The binder covered a largely helical surface of a transcriptional regulator from Achromobacter, running from a loop near the target's N terminus, across a patch of polar and charged side chains, to a C-terminal stretch rich in leucine and methionine. The starting design was an 84-residue minibinder that met this surface mainly through two helices. All structures and effects were computed rather than measured, with each outcome resting on a model's rating of the predicted interface.

Target sequence: MQPEQQPTSKPRFLSKSAIDQCMTFRDAVRLAYQNRVRQHMTQATFAEEIGAYAPHVSQWLHSEPIDKHGNKRADLPAALIPAVEKALGNHAISQFLTRQGLLHLMEEMAWAMSNT

Starting binder sequence: SDKKKLELILKIVKIAKKWLKGFKKSLEKRIKENDDSDDEEEWEEMSETYKDTKKEVYKKAYKLVKKNLGEEGAKLFKKEWKKL

A model of the two together, with the target as the first chain:
């Protein structure tokens, strides 16, 4: 197969490389939003679709976790993750959490090996 | 010693199997909760994601077993993994 054009729609599961570059949960939420299927979706529309307060959405998506006054910006509440992924059309947040879980799995196996 | 090696290998397989089973169930639940849960493309992407993750778990566990139990341990791990 030699497609000259790739499908223009964003994938629902992002590449391992993209997920691996996320260092924090905030990184993953921002990545999910950046790769939303409906690229013209505004933060206001996104907030409405997931039943969230738009200023909170703005905080979740900010690149800096601490504002200029030293106050911590809000992170996406875990309970909203399914709604967010549905609205954005991808599973980037879940993929990031799985990556963290895989790291913990490896730690568990290593511990089991060393405690014989 | 060989009995101890087998017991440890089976423990590693069990830990990985349990984790993968939970992971697969979480993926299926997420897709079923979607309004268009009969989207064949999403199910195919989920299937590929699961297969890729299972392969990664295998590779990492194989490397860990080989490092700790040598080549013979790794071969036994591969054999037990195939029963999964």
């Amino acid at each position: 197969m030699q497609p000259e054009q790739q499908p223009t729609s964003k994938p629902r599961f992002l590449s391992k490389s993209a997920i691996d570059q996320c260092m924090t949960f905030r990184d993953a939420v921002r990545l999910a939003y950046q790769n939303r299927v409906r690229q013209h979706m505004t933060q206001a529309t996104f907030a409405e679709e997931i039943g969230a307060y738009a200023p909170h959405v703005s905080q979740w998506l900010h690149s800096e976790p601490i504002d200029k006054h030293g106050n911590k910006r809000a992170d996406l509440p875990a309970a909203l993750i399914p709604a967010v992924e549905k609205a954005l059309g991808n599973h980037a947040i879940s993929q990031f959490l799985t990556r963290q879980g895989l790291l913990h799995l490896m730690e568990e196996m290593a511990w089991a090996m060393s405690n014989t | 010693s060989d009995k101890k090696k087998l017991e440890l290998i089976l423990k590693i397989v069990k830990i990985a199997k349990k984790w993968l089973k939970g992971f697969k169930k979480s993926l299926e639940k997420r897709i079923k909760e979607n309004d268009d849960s009969d989207d064949e493309e999403e199910w195919e992407e989920m299937s590929e994601t699961y297969k890729d993750t299972k392969k990664e778990v295998y590779k990492k566990a194989y490397k860990l077993v080989k490092k700790n139990l040598g080549e013979e341990g790794a071969k036994l791990f591969k054999k037990e993994w195939k029963k999964l």

Each variant was made from the incumbent, the best design up to that point. All substitutions were in the binder.

## Variant 1: D35T

Binder D35, in the loop between the two helices, formed a salt bridge with target K86. D35T did essentially nothing to predicted binding, and the starting design remained the incumbent. The neutral threonine only grazed K86, which suggested that this ion pair was dispensable.

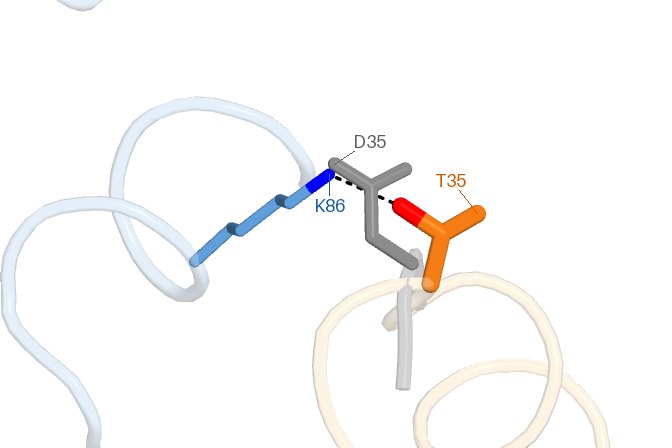
D35T beside target K86, with the old side chain in gray, the new one in orange and the target residue in blue. Dashes in these pictures mark polar contacts in a single prediction; the description keeps to bonds found in a majority of the models.

## Variant 2: R30F/L69M

R30 in binder helix 1 touched target P82, formed a salt bridge with E85 and hydrogen-bonded to S94, while L69 in helix 2 lay against target M113. In the modelled complex, R30F/L69M bound less favorably than the incumbent. M69 kept its contact, but F30 exchanged the arginine's partners for target H91. The lost polar bonds were the likelier cause, although neither substitution was isolated.

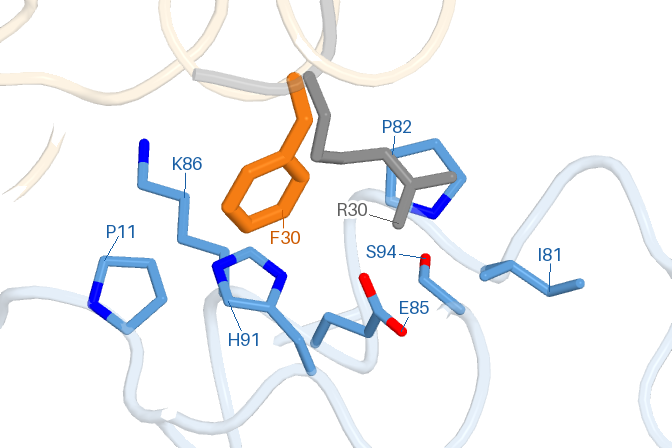
R30F with nearby target residues, including P82, E85, H91 and S94.

## Variant 3: T49W

T49 in binder helix 2 touched only target F13. Versus the incumbent, T49W was predicted to bind better, and it was carried forward. The tryptophan kept F13 and also reached target Q95 and T98, so its broad ring probably filled space between the target's loop and helix that threonine could not span.

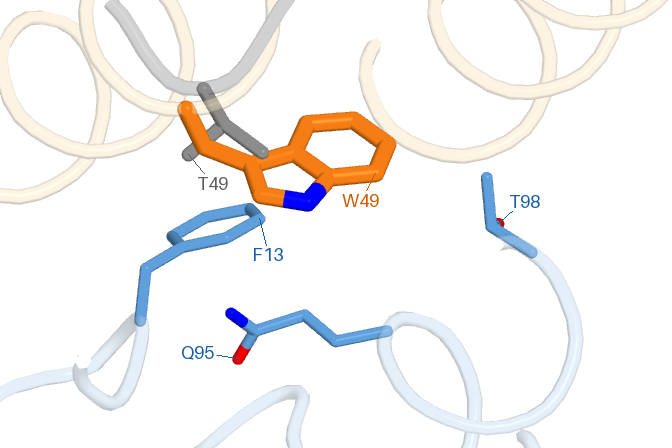
T49W with target F13, Q95 and T98.

## Variant 4: F23Y

F23 in binder helix 1 rested on target T98. F23Y made no appreciable difference to predicted complex formation and was not kept. The tyrosine retained T98 and hydrogen-bonded to the backbone of target S94, a bond that may only have repaid the cost of removing the hydroxyl from water.

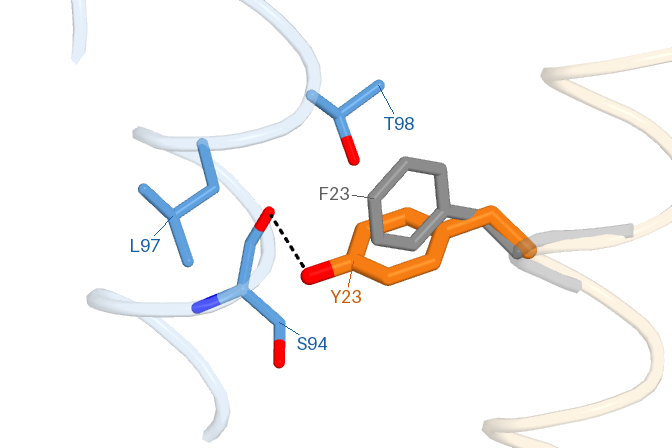
F23Y with target S94, L97 and T98.

## Variant 5: S26F

S26 in binder helix 1 had no consistent contact with the target. Predicted affinity increased following S26F, which became the incumbent. The phenylalanine lay against target S94, and the binder settled into a different position, with its L8 and I12 meeting target M113. The gain could have come from the added aromatic surface, the repositioning or both.

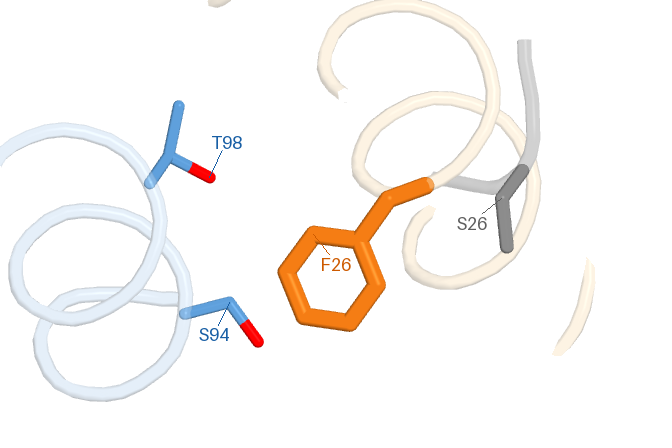
S26F with target S94 and T98, the old binder overlaid on the new pose.

## Variant 6: N34S/D52E

N34 in binder helix 1 brushed target K86 and H91, and D52 in helix 2 made marginal contact with target K16. N34S/D52E produced looser predicted binding than the incumbent. Neither new side chain engaged the target consistently, and the binder moved, drawing its F23 away from target G101 and L102. That rearrangement may have mattered, but it could not be assigned to either substitution.

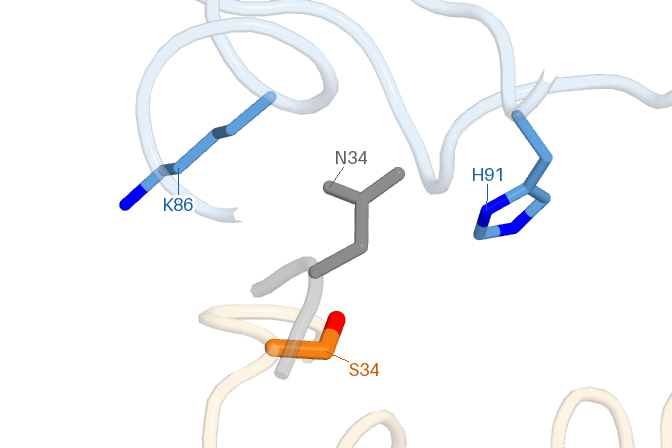
N34S with target K86 and H91.

## Variant 7: L27H

L27 in binder helix 1 sat against target S94. The effect of L27H was to reduce predicted binding. The histidine met target F13 and H91 instead, and the binder reoriented, with its L8 and I12 leaving target M113. The penalty may have reflected this disturbance of distant nonpolar contacts more than the histidine's local fit.

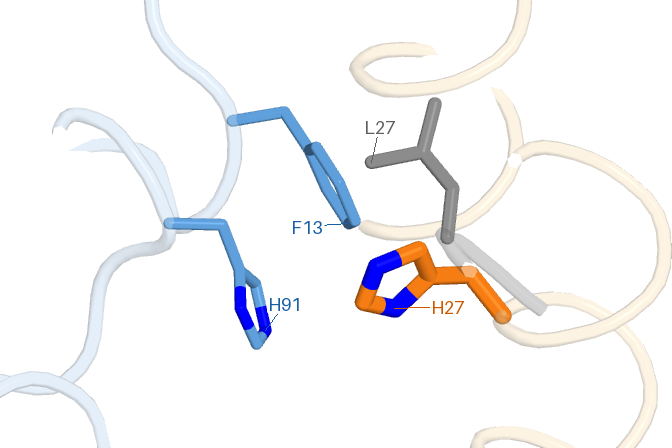
L27H with target F13 and H91, the old binder overlaid on the new pose.

## Variant 8: W19Y/T53I

W19 in binder helix 1 contacted target G101, H104, L105 and E108, while T53 in helix 2 only skimmed target K16, R99 and L102. In the modelled complex, W19Y/T53I bound more favorably than the incumbent, and both substitutions were carried forward. Y19 hydrogen-bonded to target H104 and E108 while staying against L105, and I53 settled onto target L102. Both the hydroxyl's bonds and the added nonpolar contact were plausible contributors, and their shares were not separated.

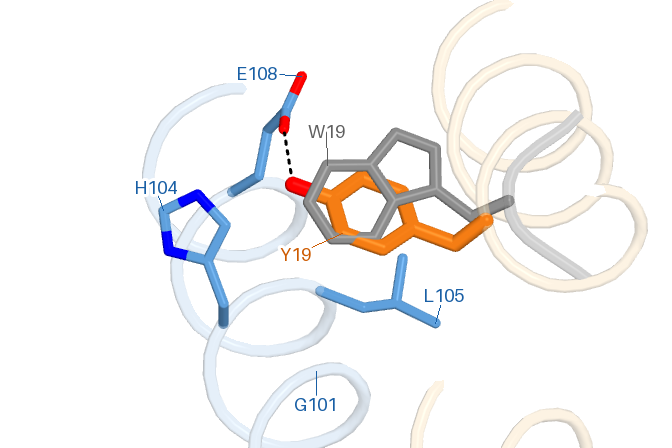
W19Y with target G101, H104, L105 and E108.

## Variant 9: E42W

E42 in binder helix 2 lay against target R12 and hydrogen-bonded to H91. Versus the incumbent, E42W was predicted to bind far worse. The tryptophan touched target K10, P11 and H91 without that bond, and binder Y19 lost its bond to target E108. A bulky, uncharged ring probably suited this basic, polar site less well than a carboxylate.

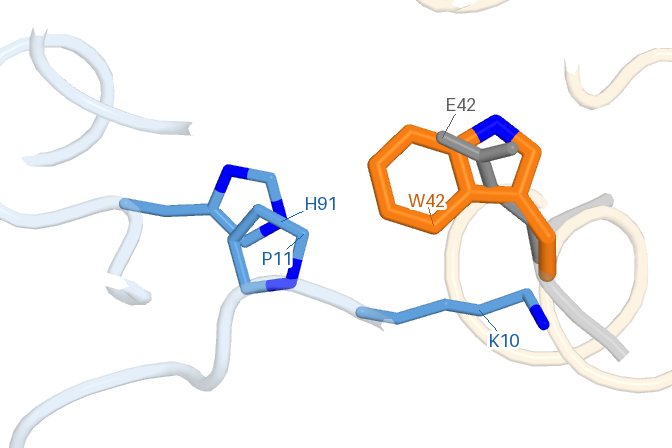
E42W with target K10, P11 and H91, the old binder overlaid on the new pose.

## Variant 10: R30W/V65L

Binder R30 held its salt bridge to target E85 and hydrogen bond to S94, and V65 in helix 2 touched target M113. The predicted consequence of R30W/V65L for complex formation was a large loss. L65 stayed on M113, while W30 contacted target P82 and E85 and hydrogen-bonded to H91. These contacts apparently could not replace the charge pair, though a cost from V65L was not excluded.

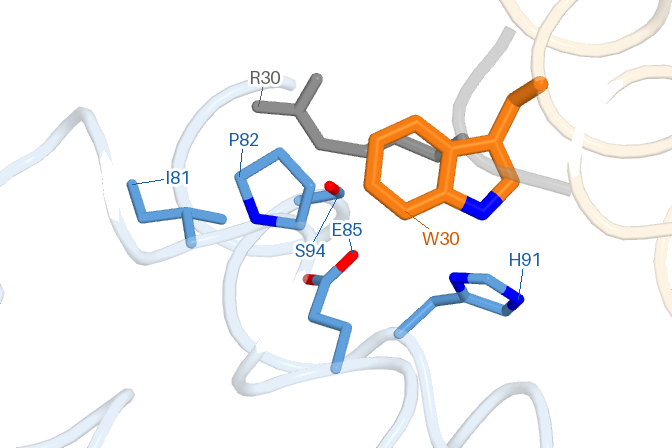
R30W with target I81, P82, E85, H91 and S94.

## Variant 11: I15M

I15 in binder helix 1 rested against target E108 and M109. Predicted affinity was maintained following I15M, and the incumbent stood. Methionine touched the same residues, consistent with one medium-sized nonpolar side chain standing in for another.

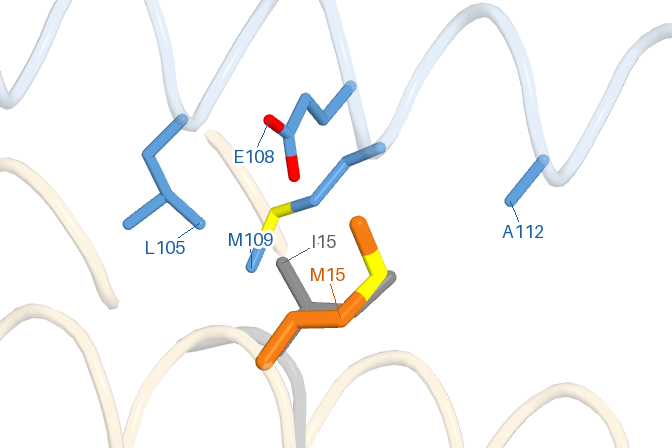
I15M with target L105, E108, M109 and A112.

## Variant 12: L27H/D52E

Binder L27 still contacted target S94, and binder D52 just reached target K16. L27H/D52E produced predicted binding equivalent to the incumbent's and was not kept. H27 fitted among target F13, S94, Q95 and T98, hydrogen-bonding to T98, and E52 lay against K16. Each substitution had appeared earlier in a losing variant, so their effects seemed to depend on each other or on the surrounding design.

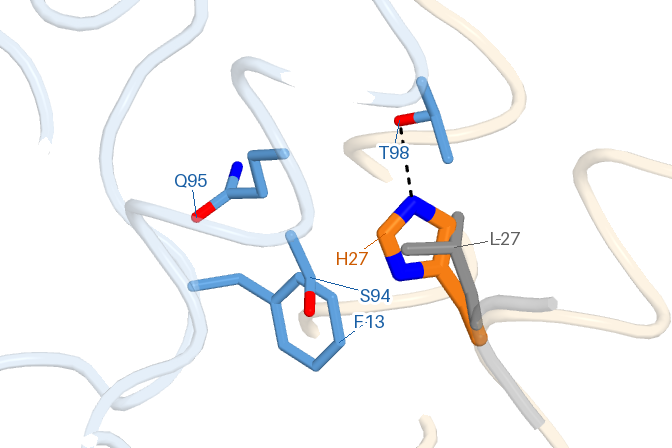
L27H with target F13, S94, Q95 and T98.

## Variant 13: R30L

Binder R30, the partner of target E85 and S94, was next replaced on its own. R30L sharply reduced predicted binding relative to the incumbent. Leucine touched target H91 and S94 but could form neither the salt bridge nor the hydrogen bond, and binder F26 and L27 lost contacts nearby. All three replacements of R30 thus pointed to a need for its charge and hydrogen bonding.

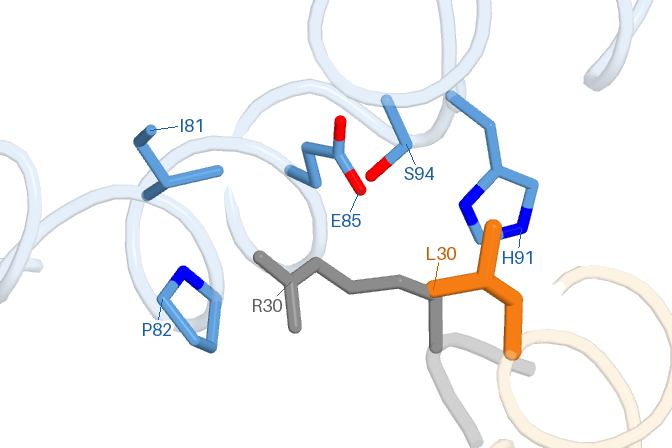
R30L with target I81, P82, E85, H91 and S94.

## Variant 14: I53W

I53 in binder helix 2 sat on target L102. In the modelled complex, I53W bound less favorably than the incumbent. The tryptophan reached further, adding target K16, R99, L103 and M106, but binder K11, I15 and E33 each lost a contact. The large ring may have wedged the surfaces apart at the expense of helix 1.

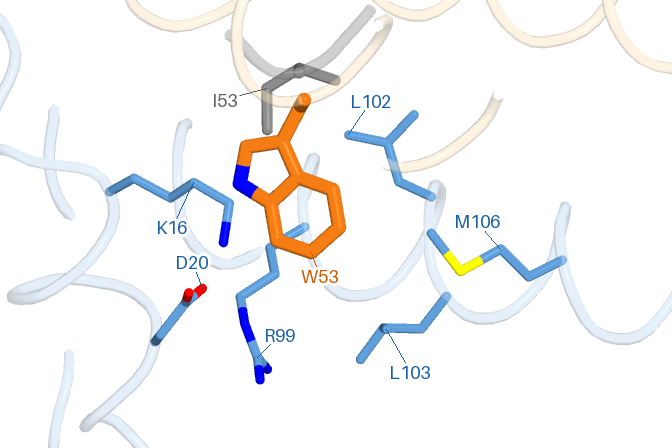
I53W with target K16, D20, R99, L102, L103 and M106.

## Variant 15: F23Q

Binder F23 by this stage covered target T98, G101 and L102. Versus the incumbent, F23Q was predicted to bind worse. Glutamine retained only T98, and binder Y19 moved toward the vacated surface, losing its bond to target E108. Since tyrosine had been tolerated at position 23, this largely nonpolar patch appeared to prefer an aromatic ring.

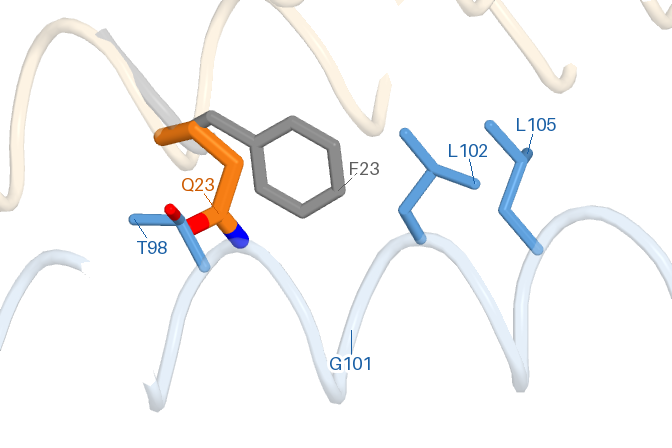
F23Q with target T98, G101, L102 and L105.

## Variant 16: L64G

L64 in binder helix 2 nestled among target M109, A110 and M113. For predicted complex formation, L64G meant a loss. Glycine kept only a faint contact with M113. Removing the side chain probably left this hydrophobic patch poorly covered, and glycine may also have destabilized the helix.

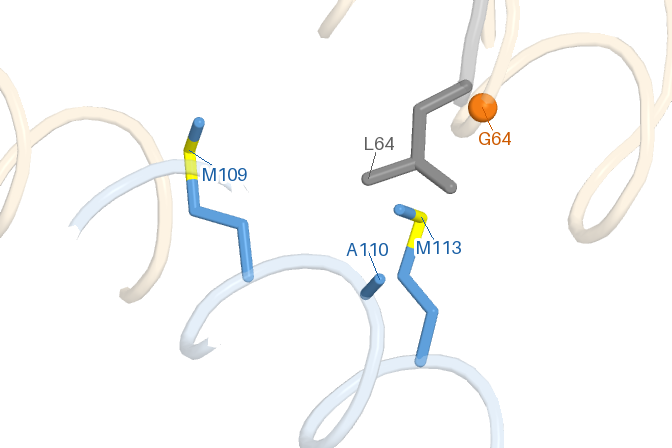
L64G with target M109, A110 and M113.

## Variant 17: Y19F/W49F

Binder Y19 hydrogen-bonded to target H104 and E108, and binder W49 contacted target K16, Q95 and T98. Predicted affinity decreased following Y19F/W49F. Lacking the hydroxyl, F19 lost both bonds and lay on target G101, L102 and L105, while the smaller F49 no longer reached T98. Either change could have accounted for the decline.

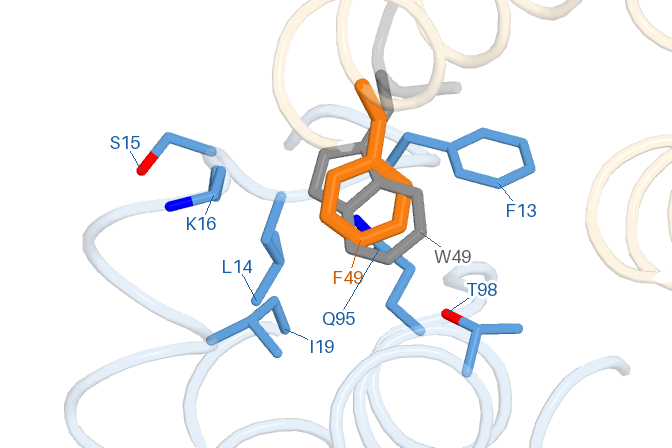
W49F with nearby target residues, including F13, K16, Q95 and T98.

## Variant 18: I15K

Binder I15, which lay against target E108 and M109, was changed to lysine. I15K produced predicted binding on a par with the incumbent, which was retained. The lysine formed a salt bridge with E108 and touched target L105 but left M109, so the new ion pair may simply have offset lost nonpolar contact.

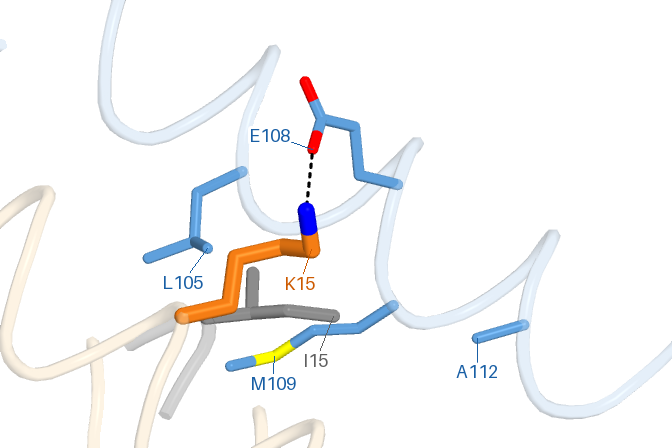
I15K with target L105, E108, M109 and A112.

## Variant 19: I12M

I12 in binder helix 1 touched target M109 and M113. I12M did essentially nothing to predicted binding and was not kept. Methionine preserved both contacts, suggesting that this site accepted more than one nonpolar shape.

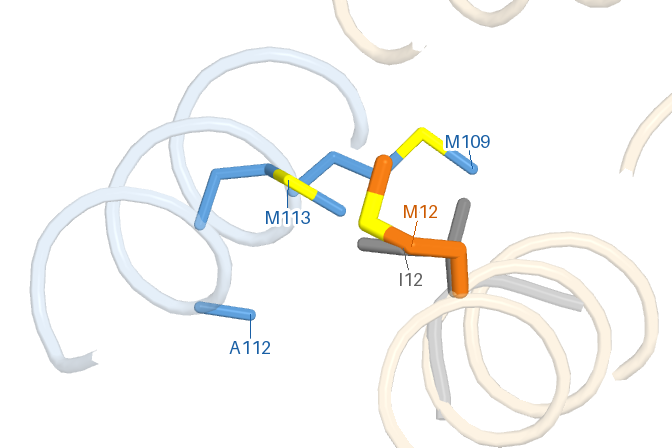
I12M with target M109, A112 and M113.

## Final design and target preferences

The best design was variant 8, which carried W19Y/S26F/T49W/T53I relative to the start. It was predicted to bind far better than the starting design, and its interface was modelled with confidence.

Final binder sequence: SDKKKLELILKIVKIAKKYLKGFKKFLEKRIKENDDSDDEEEWEEMSEWYKDIKKEVYKKAYKLVKKNLGEEGAKLFKKEWKKL

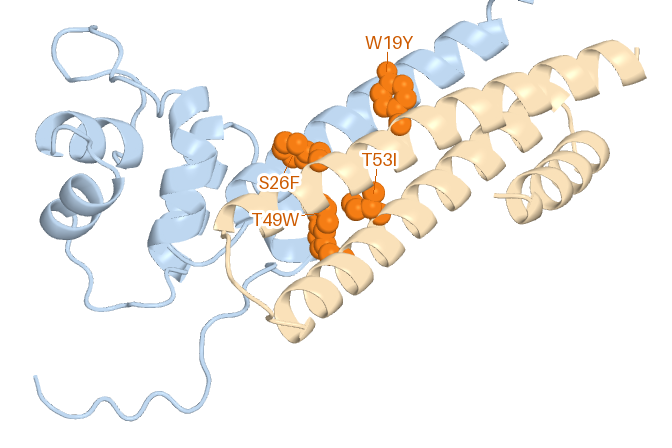
The final complex, with the target in pale blue, the binder in pale orange and the side chains that differ from the start as orange spheres.

On the polar part of the target, the predictions favored arginine at binder position 30, paired with target E85 and S94, and glutamate at 42, beside target R12 and H91. In the middle they favored aromatic rings at binder positions 23, 26 and 49, covering the target helix from S94 to L102. Binder Y19, bonded to target H104 and E108, and binder I53, against target L102, were favored as a pair. Over target M109 and M113, the predictions favored keeping nonpolar cover, notably from binder L64. Binder positions 12, 15 and 35 tolerated the substitutions tried without benefiting.

The predictions argued most strongly against hydrophobic replacements for binder R30 or E42, and also against tryptophan at 53, glutamine at 23 and glycine at 64. An extra hydrogen bond or salt bridge was not sufficient by itself. The favored designs filled open space along the target helix while preserving the polar anchors at binder positions 30 and 42.